Side-chain swaps in a minibinder against a bacterial DUF86 domain-containing protein

Target sequence: MDAMILNIERACQAAIDLAQHLVAENHLGAPQSSAELFILLKKVNILSEETTRAMIAMTGFRNVAIHEYRELEIDILRAIAEKEYQSLISFCREAGVKIVV

Starting binder, 71 residues: DRRERREHERRKAERRRRAREAGGNSELILKSLQTDAAFALKQVLKDFADGDERLEARIAALDRRIAELEA

The site was a mostly helical face of the target, running from M4 to E25 on one side and from R78 to A95 on the other, and continuing into the loop from G96 to V101. The binder laid helix 2 along this face, with helix 3 beside target Y85 and the loop, and helix 1 reaching target R10. All structures and binding effects described here were computed, not measured. Each mutant was made from the best design so far and compared with it, and swaps always refer to binder residues.

The first mutant combined A37G and F48R in helix 2 and was predicted to be strongly deleterious. Binder F48 had rested against target M4, R78, A81, E82 and Y85, while A37 made only glancing contacts, and the mutant could not be placed reliably. Losing the aromatic ring or loosening the helix with glycine could each have been responsible.

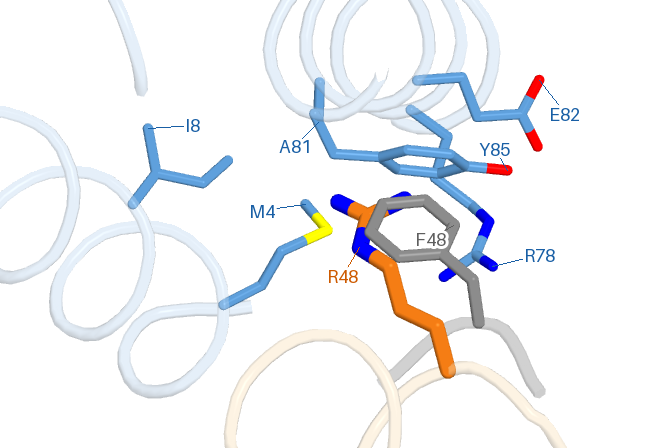
F48R overlaid on the earlier pose near target M4, A81 and Y85, with the old side chain gray, the new one orange and target residues blue. Each close-up shows one of several predicted models, with close polar atoms joined by dashes; the description keeps to bonds found in a majority of the models.

Q34N with A38W, also in helix 2, was computed to be highly unfavorable. Binder Q34 had hydrogen-bonded to the backbone of target A95 and G96, and binder A38 had grazed target V97. No dependable binding mode remained. Asparagine may have been too short or tryptophan too large, but the pair did not separate these possibilities.

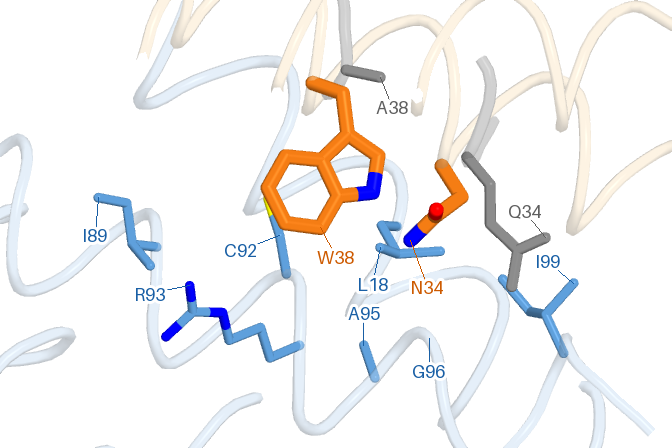
Q34N and A38W near target L18, C92, A95 and G96.

L33I, in helix 2, was predicted to impair binding severely. The leucine had lain against target D17, L18 and H21, whereas the isoleucine mutant had no well-defined placement. Branching next to the backbone probably suited this helical position poorly.

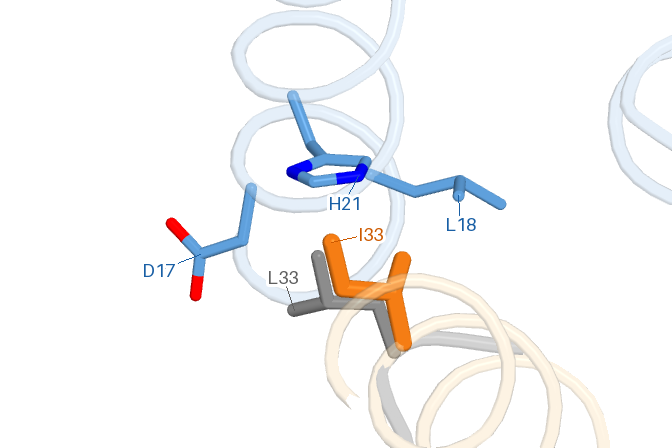
L33I overlaid on the earlier pose, with target D17, L18 and H21.

Further along helix 2, V44K was predicted to be very deleterious. The valine had nestled among target N7, I8 and Y85, and with lysine the complex became uncertain. A long, charged side chain was probably hard to bury in this largely nonpolar spot.

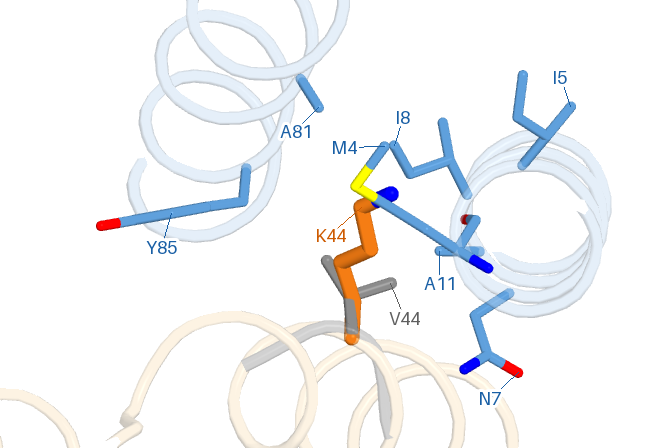
V44K overlaid on the earlier pose, with target N7, I8 and Y85.

L55R, in helix 3, was computed to be unfavorable. Arginine kept the leucine's contact with target Y85, added a hydrogen bond to it and formed a salt bridge with target E82. These gains did not explain the result, though polar contacts often fail to repay the cost of taking a charge out of water.

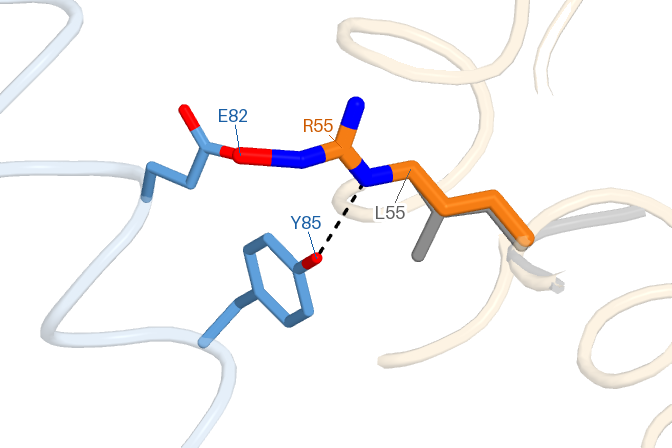
L55R beside target E82 and Y85.

Q34M was predicted to be neutral and was not kept. Methionine retained contact with target V97 and reached K98, but gave up L18 and the backbone hydrogen bonds. Binder V44, F48 and R65 also lost contact with target I8, M4 and K98, respectively. The glutamine's hydrogen bonds therefore appeared replaceable, perhaps by packing along the loop.

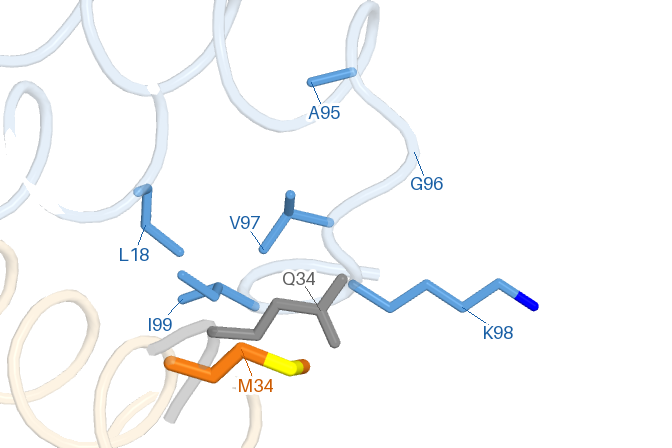
Q34M with target L18 and residues A95 to I99.

L33K was predicted to improve binding, and this mutant became the best design so far. Lysine stayed against target D17 and L18 but left H21. Its methylene chain could stand in for leucine while bringing a positive charge near the aspartate, although no salt bridge was seen.

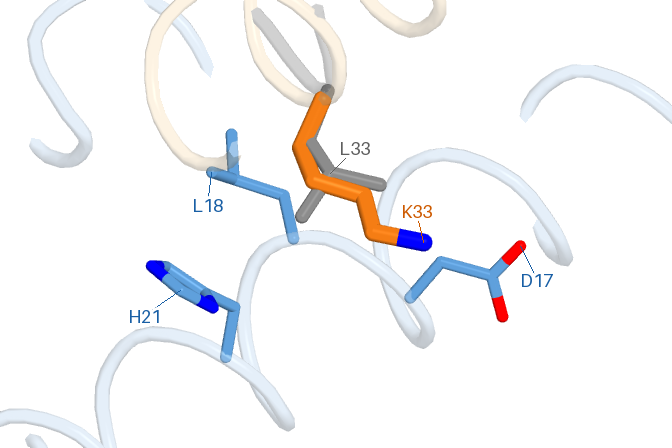
L33K with target D17, L18 and H21.

The helix 2 swap L45I was computed to be strongly unfavorable. Leucine had leaned on target Y85, and isoleucine left the binder without a reliable position. Since the two are isomers, shape or helix preference probably mattered more than hydrophobicity.

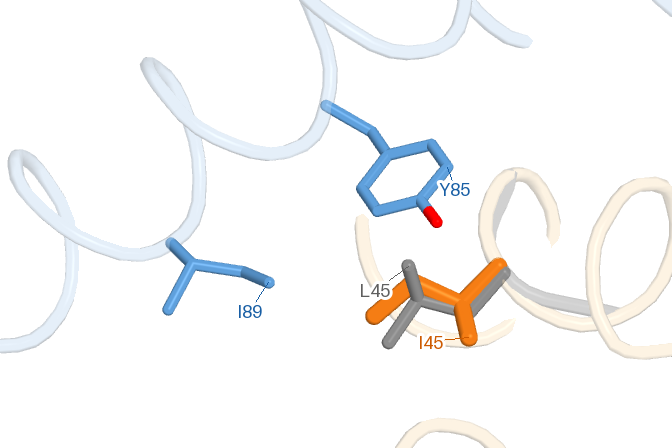
L45I overlaid on the earlier pose, with target Y85 and I89.

Pairing D36Y in helix 2 with A57E in helix 3 was predicted to impair binding greatly. Tyrosine made fuller contact with target A14 than aspartate had, while glutamate lost the alanine's faint contact with target V101. Binder K33 reached target H21, and binder R5 parted from target R10. These changes did not clearly explain so large a loss or single out either swap.

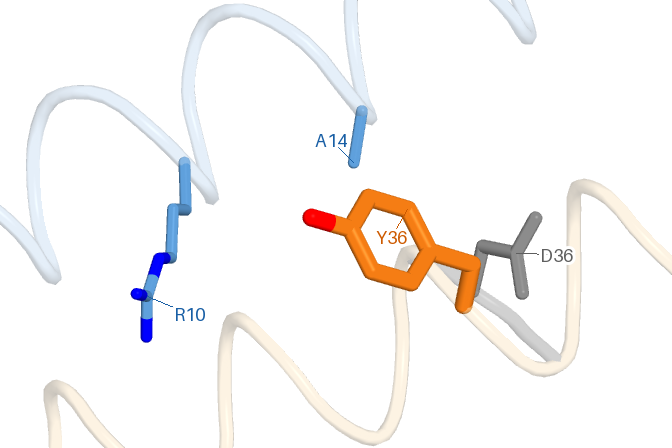
D36Y near target R10 and A14.

A40E in helix 2 with R58I in helix 3 was predicted to be beneficial, and both joined K33 in the best design so far. Where alanine had touched target A11, glutamate spanned R10, A11 and A14. Binder R58 had contacted target I89 but sat close to the positive target R93, whereas isoleucine only brushed target I89, I99 and V101. Broader packing, an acid near target R10 and relief of charge repulsion could all have helped, so neither swap could take the credit alone.

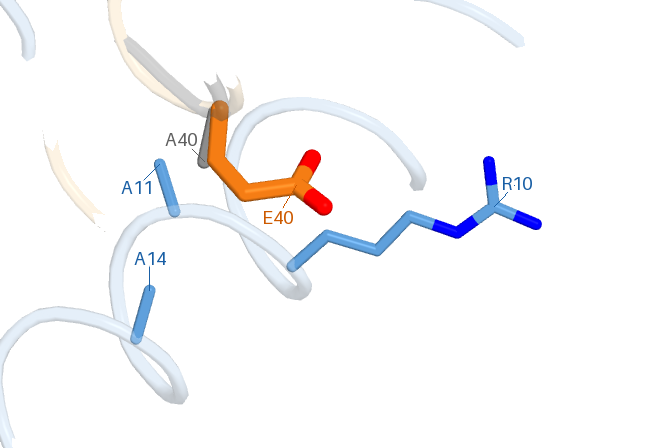
A40E with target R10, A11 and A14.

S26I, near the start of helix 2, was computed to be very unfavorable. The serine had hydrogen-bonded to target E25 and, through its backbone, to target H21. The mutant gave no trustworthy complex, suggesting that this edge needed a small polar residue.

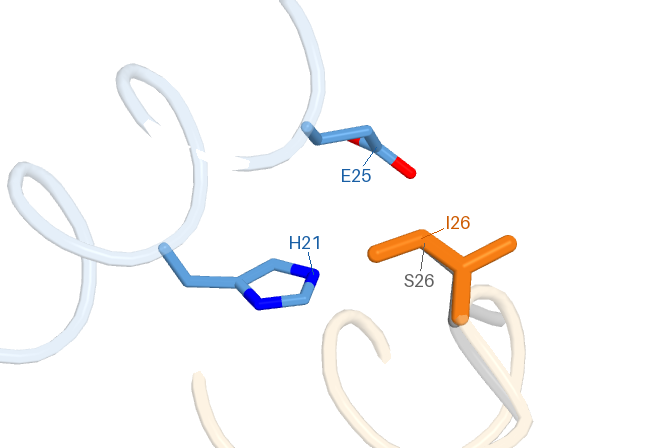
S26I overlaid on the earlier pose, with target H21 and E25.

For A38Q, the predicted effect was strongly deleterious. Alanine had only skimmed target V97, yet glutamine left the binding mode unresolved. The sparse contact did not explain this, but limited room would fit both this mutant and the earlier one containing A38W.

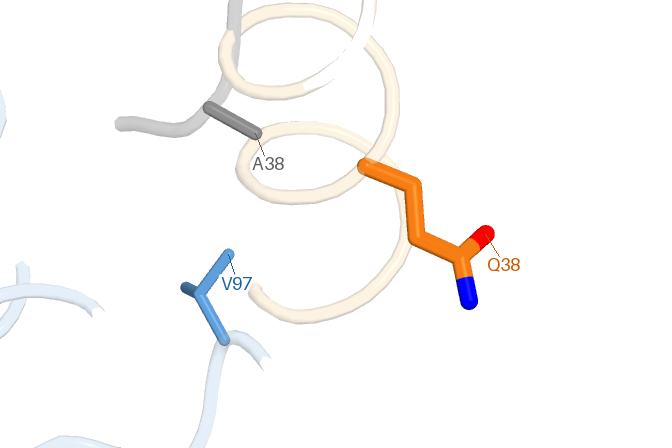
A38Q overlaid on the earlier pose, with target V97.

The reversion K33L was predicted to be neutral, so lysine stayed. Leucine held on to target D17 and L18 and recovered H21. The earlier advantage of lysine thus did not reappear alongside binder E40 and I58, and it may have depended on the surrounding sequence.

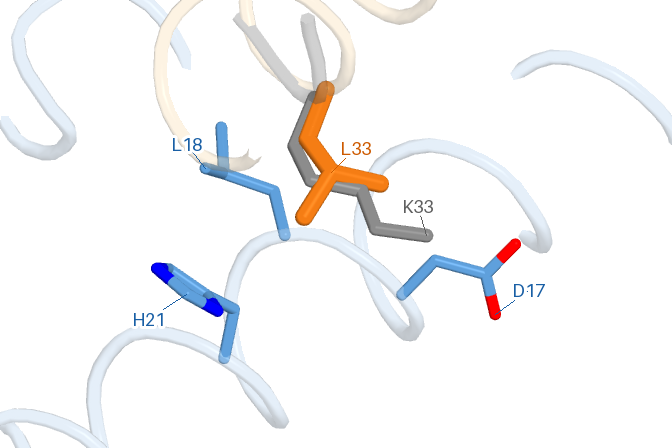
K33L with target D17, L18 and H21.

Together, R5Q in helix 1 and I29L in helix 2 were predicted to impair binding. Glutamine remained against target R10 without the arginine's like charge, and leucine met target H21 as isoleucine had. The contacts offered no explanation, and any benefit from removing the repulsion was apparently outweighed.

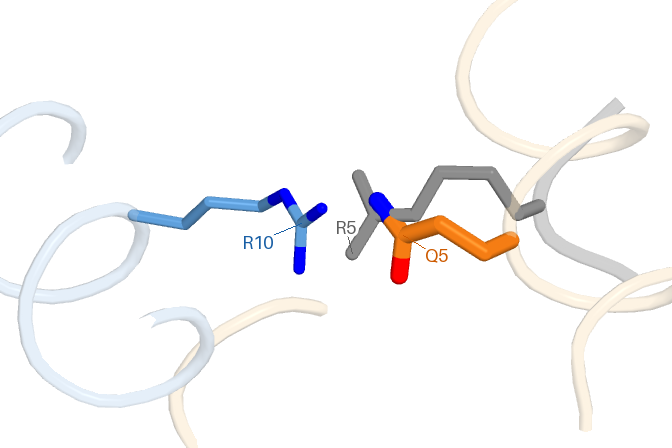
R5Q beside target R10.

L55R, now in the binder carrying K33, E40 and I58, was computed to be highly unfavorable. Arginine lay against target Y85 as leucine had, this time without the hydrogen bond or salt bridge. Binder I58 gained contact with target I89, but binder S26 and Q34 lost their hydrogen bonds to target H21 and A95, and binder F48 left target M4. Such scattered changes suggested a shift in how the whole binder sat.

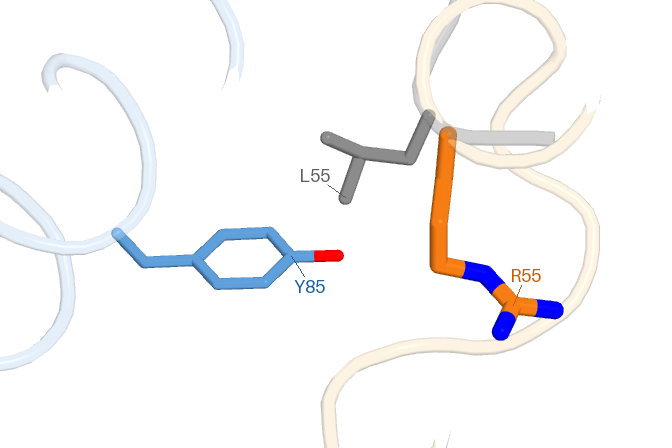
L55R beside target Y85, with the old binder overlaid on the new pose.

The helix 2 pair K33H and L41Y was predicted to be severely deleterious. Binder K33 had contacted target D17 and L18, and binder L41 had fitted against target L88, I89 and C92. The mutant had no convincing placement. Tyrosine may have been too bulky and polar for that hydrophobic patch, though histidine could also have contributed.

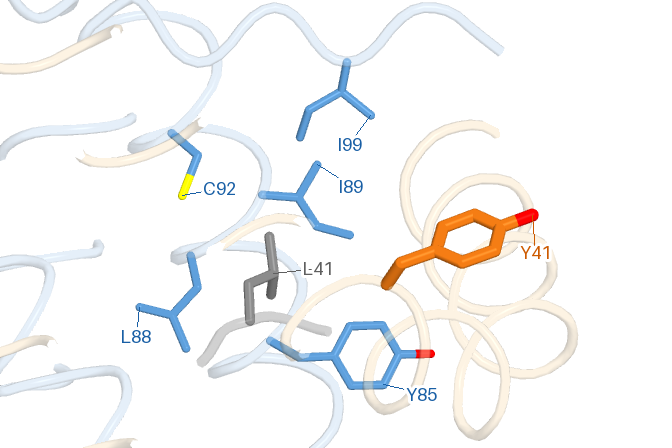
L41Y overlaid on the earlier pose, with target L88, I89 and C92.

I58M was predicted to impair binding sharply. Isoleucine had made only light contact with target I89, I99 and V101, yet methionine left the complex poorly defined. The contacts did not account for this, and length alone was an unlikely cause, since arginine had been accommodated here.

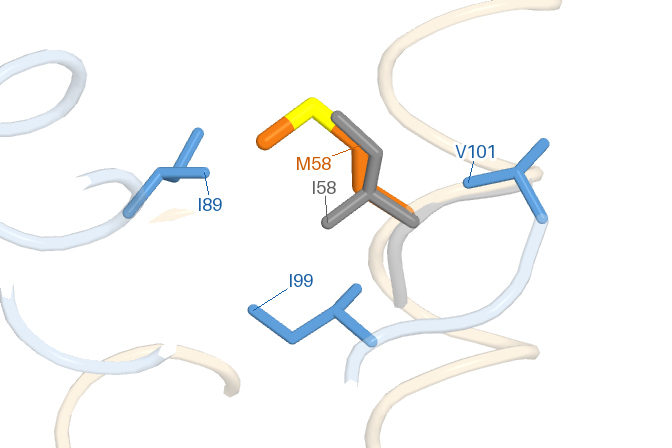
I58M overlaid on the earlier pose, with target I89, I99 and V101.

L41K in helix 2 with R65E in helix 3 was computed to be strongly unfavorable. Binder L41 had covered target L88, I89 and C92, while binder R65 had hydrogen-bonded to the backbone of target G96 and lain along K98. No reliable arrangement emerged. Burying a lysine could have been costly, as could replacing a hydrogen-bond donor with an acid.

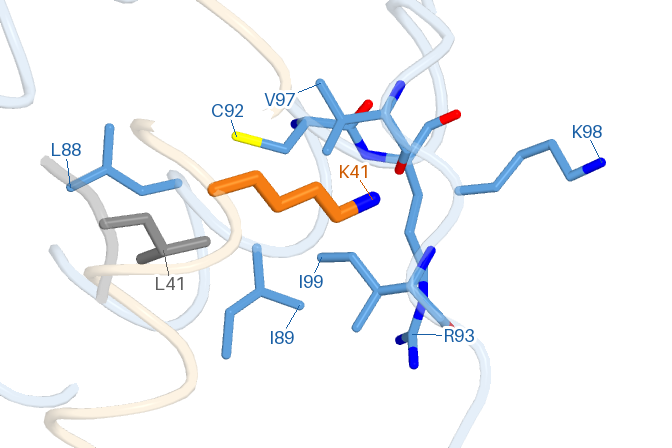
L41K overlaid on the earlier pose, with target L88, I89, C92 and I99.

The best design overall carried L33K, A40E and R58I. It was predicted to bind far better than the starting binder, with a confidently modelled interface.

Final sequence: DRRERREHERRKAERRRRAREAGGNSELILKSKQTDAAFELKQVLKDFADGDERLEAIIAALDRRIAELEA

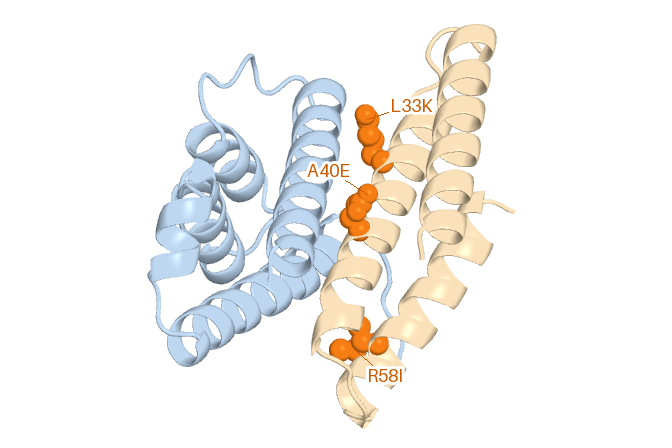
The final complex, with the target pale blue, the binder pale orange and the side chains that differ from the start as orange spheres.

The predictions favored a binder whose helix 2 presented a closely fitted nonpolar strip: L41 against target L88, I89 and C92, V44 against target N7 and I8, L45 against target Y85 and I89, and F48 among target M4, A81, E82 and Y85. From helix 3, leucine at 55 was preferred to arginine beside target Y85. Polar contacts bordered this core, including binder S26 with target E25, binder D47 with target N7, and binder R64 and R65 with the backbone of the target loop, though of these only S26 was swapped alone.

Around that strip, the predictions accepted lysine or leucine at binder position 33 and glutamine or methionine at 34, and they favored alanine at 38 and the combination of glutamate at 40 with isoleucine at 58. They argued against positive charges in the nonpolar core, added bulk at 26 or 38, isoleucine at 33 or 45, and methionine at 58. On this surface, even a conservative hydrophobic swap could carry a large predicted cost.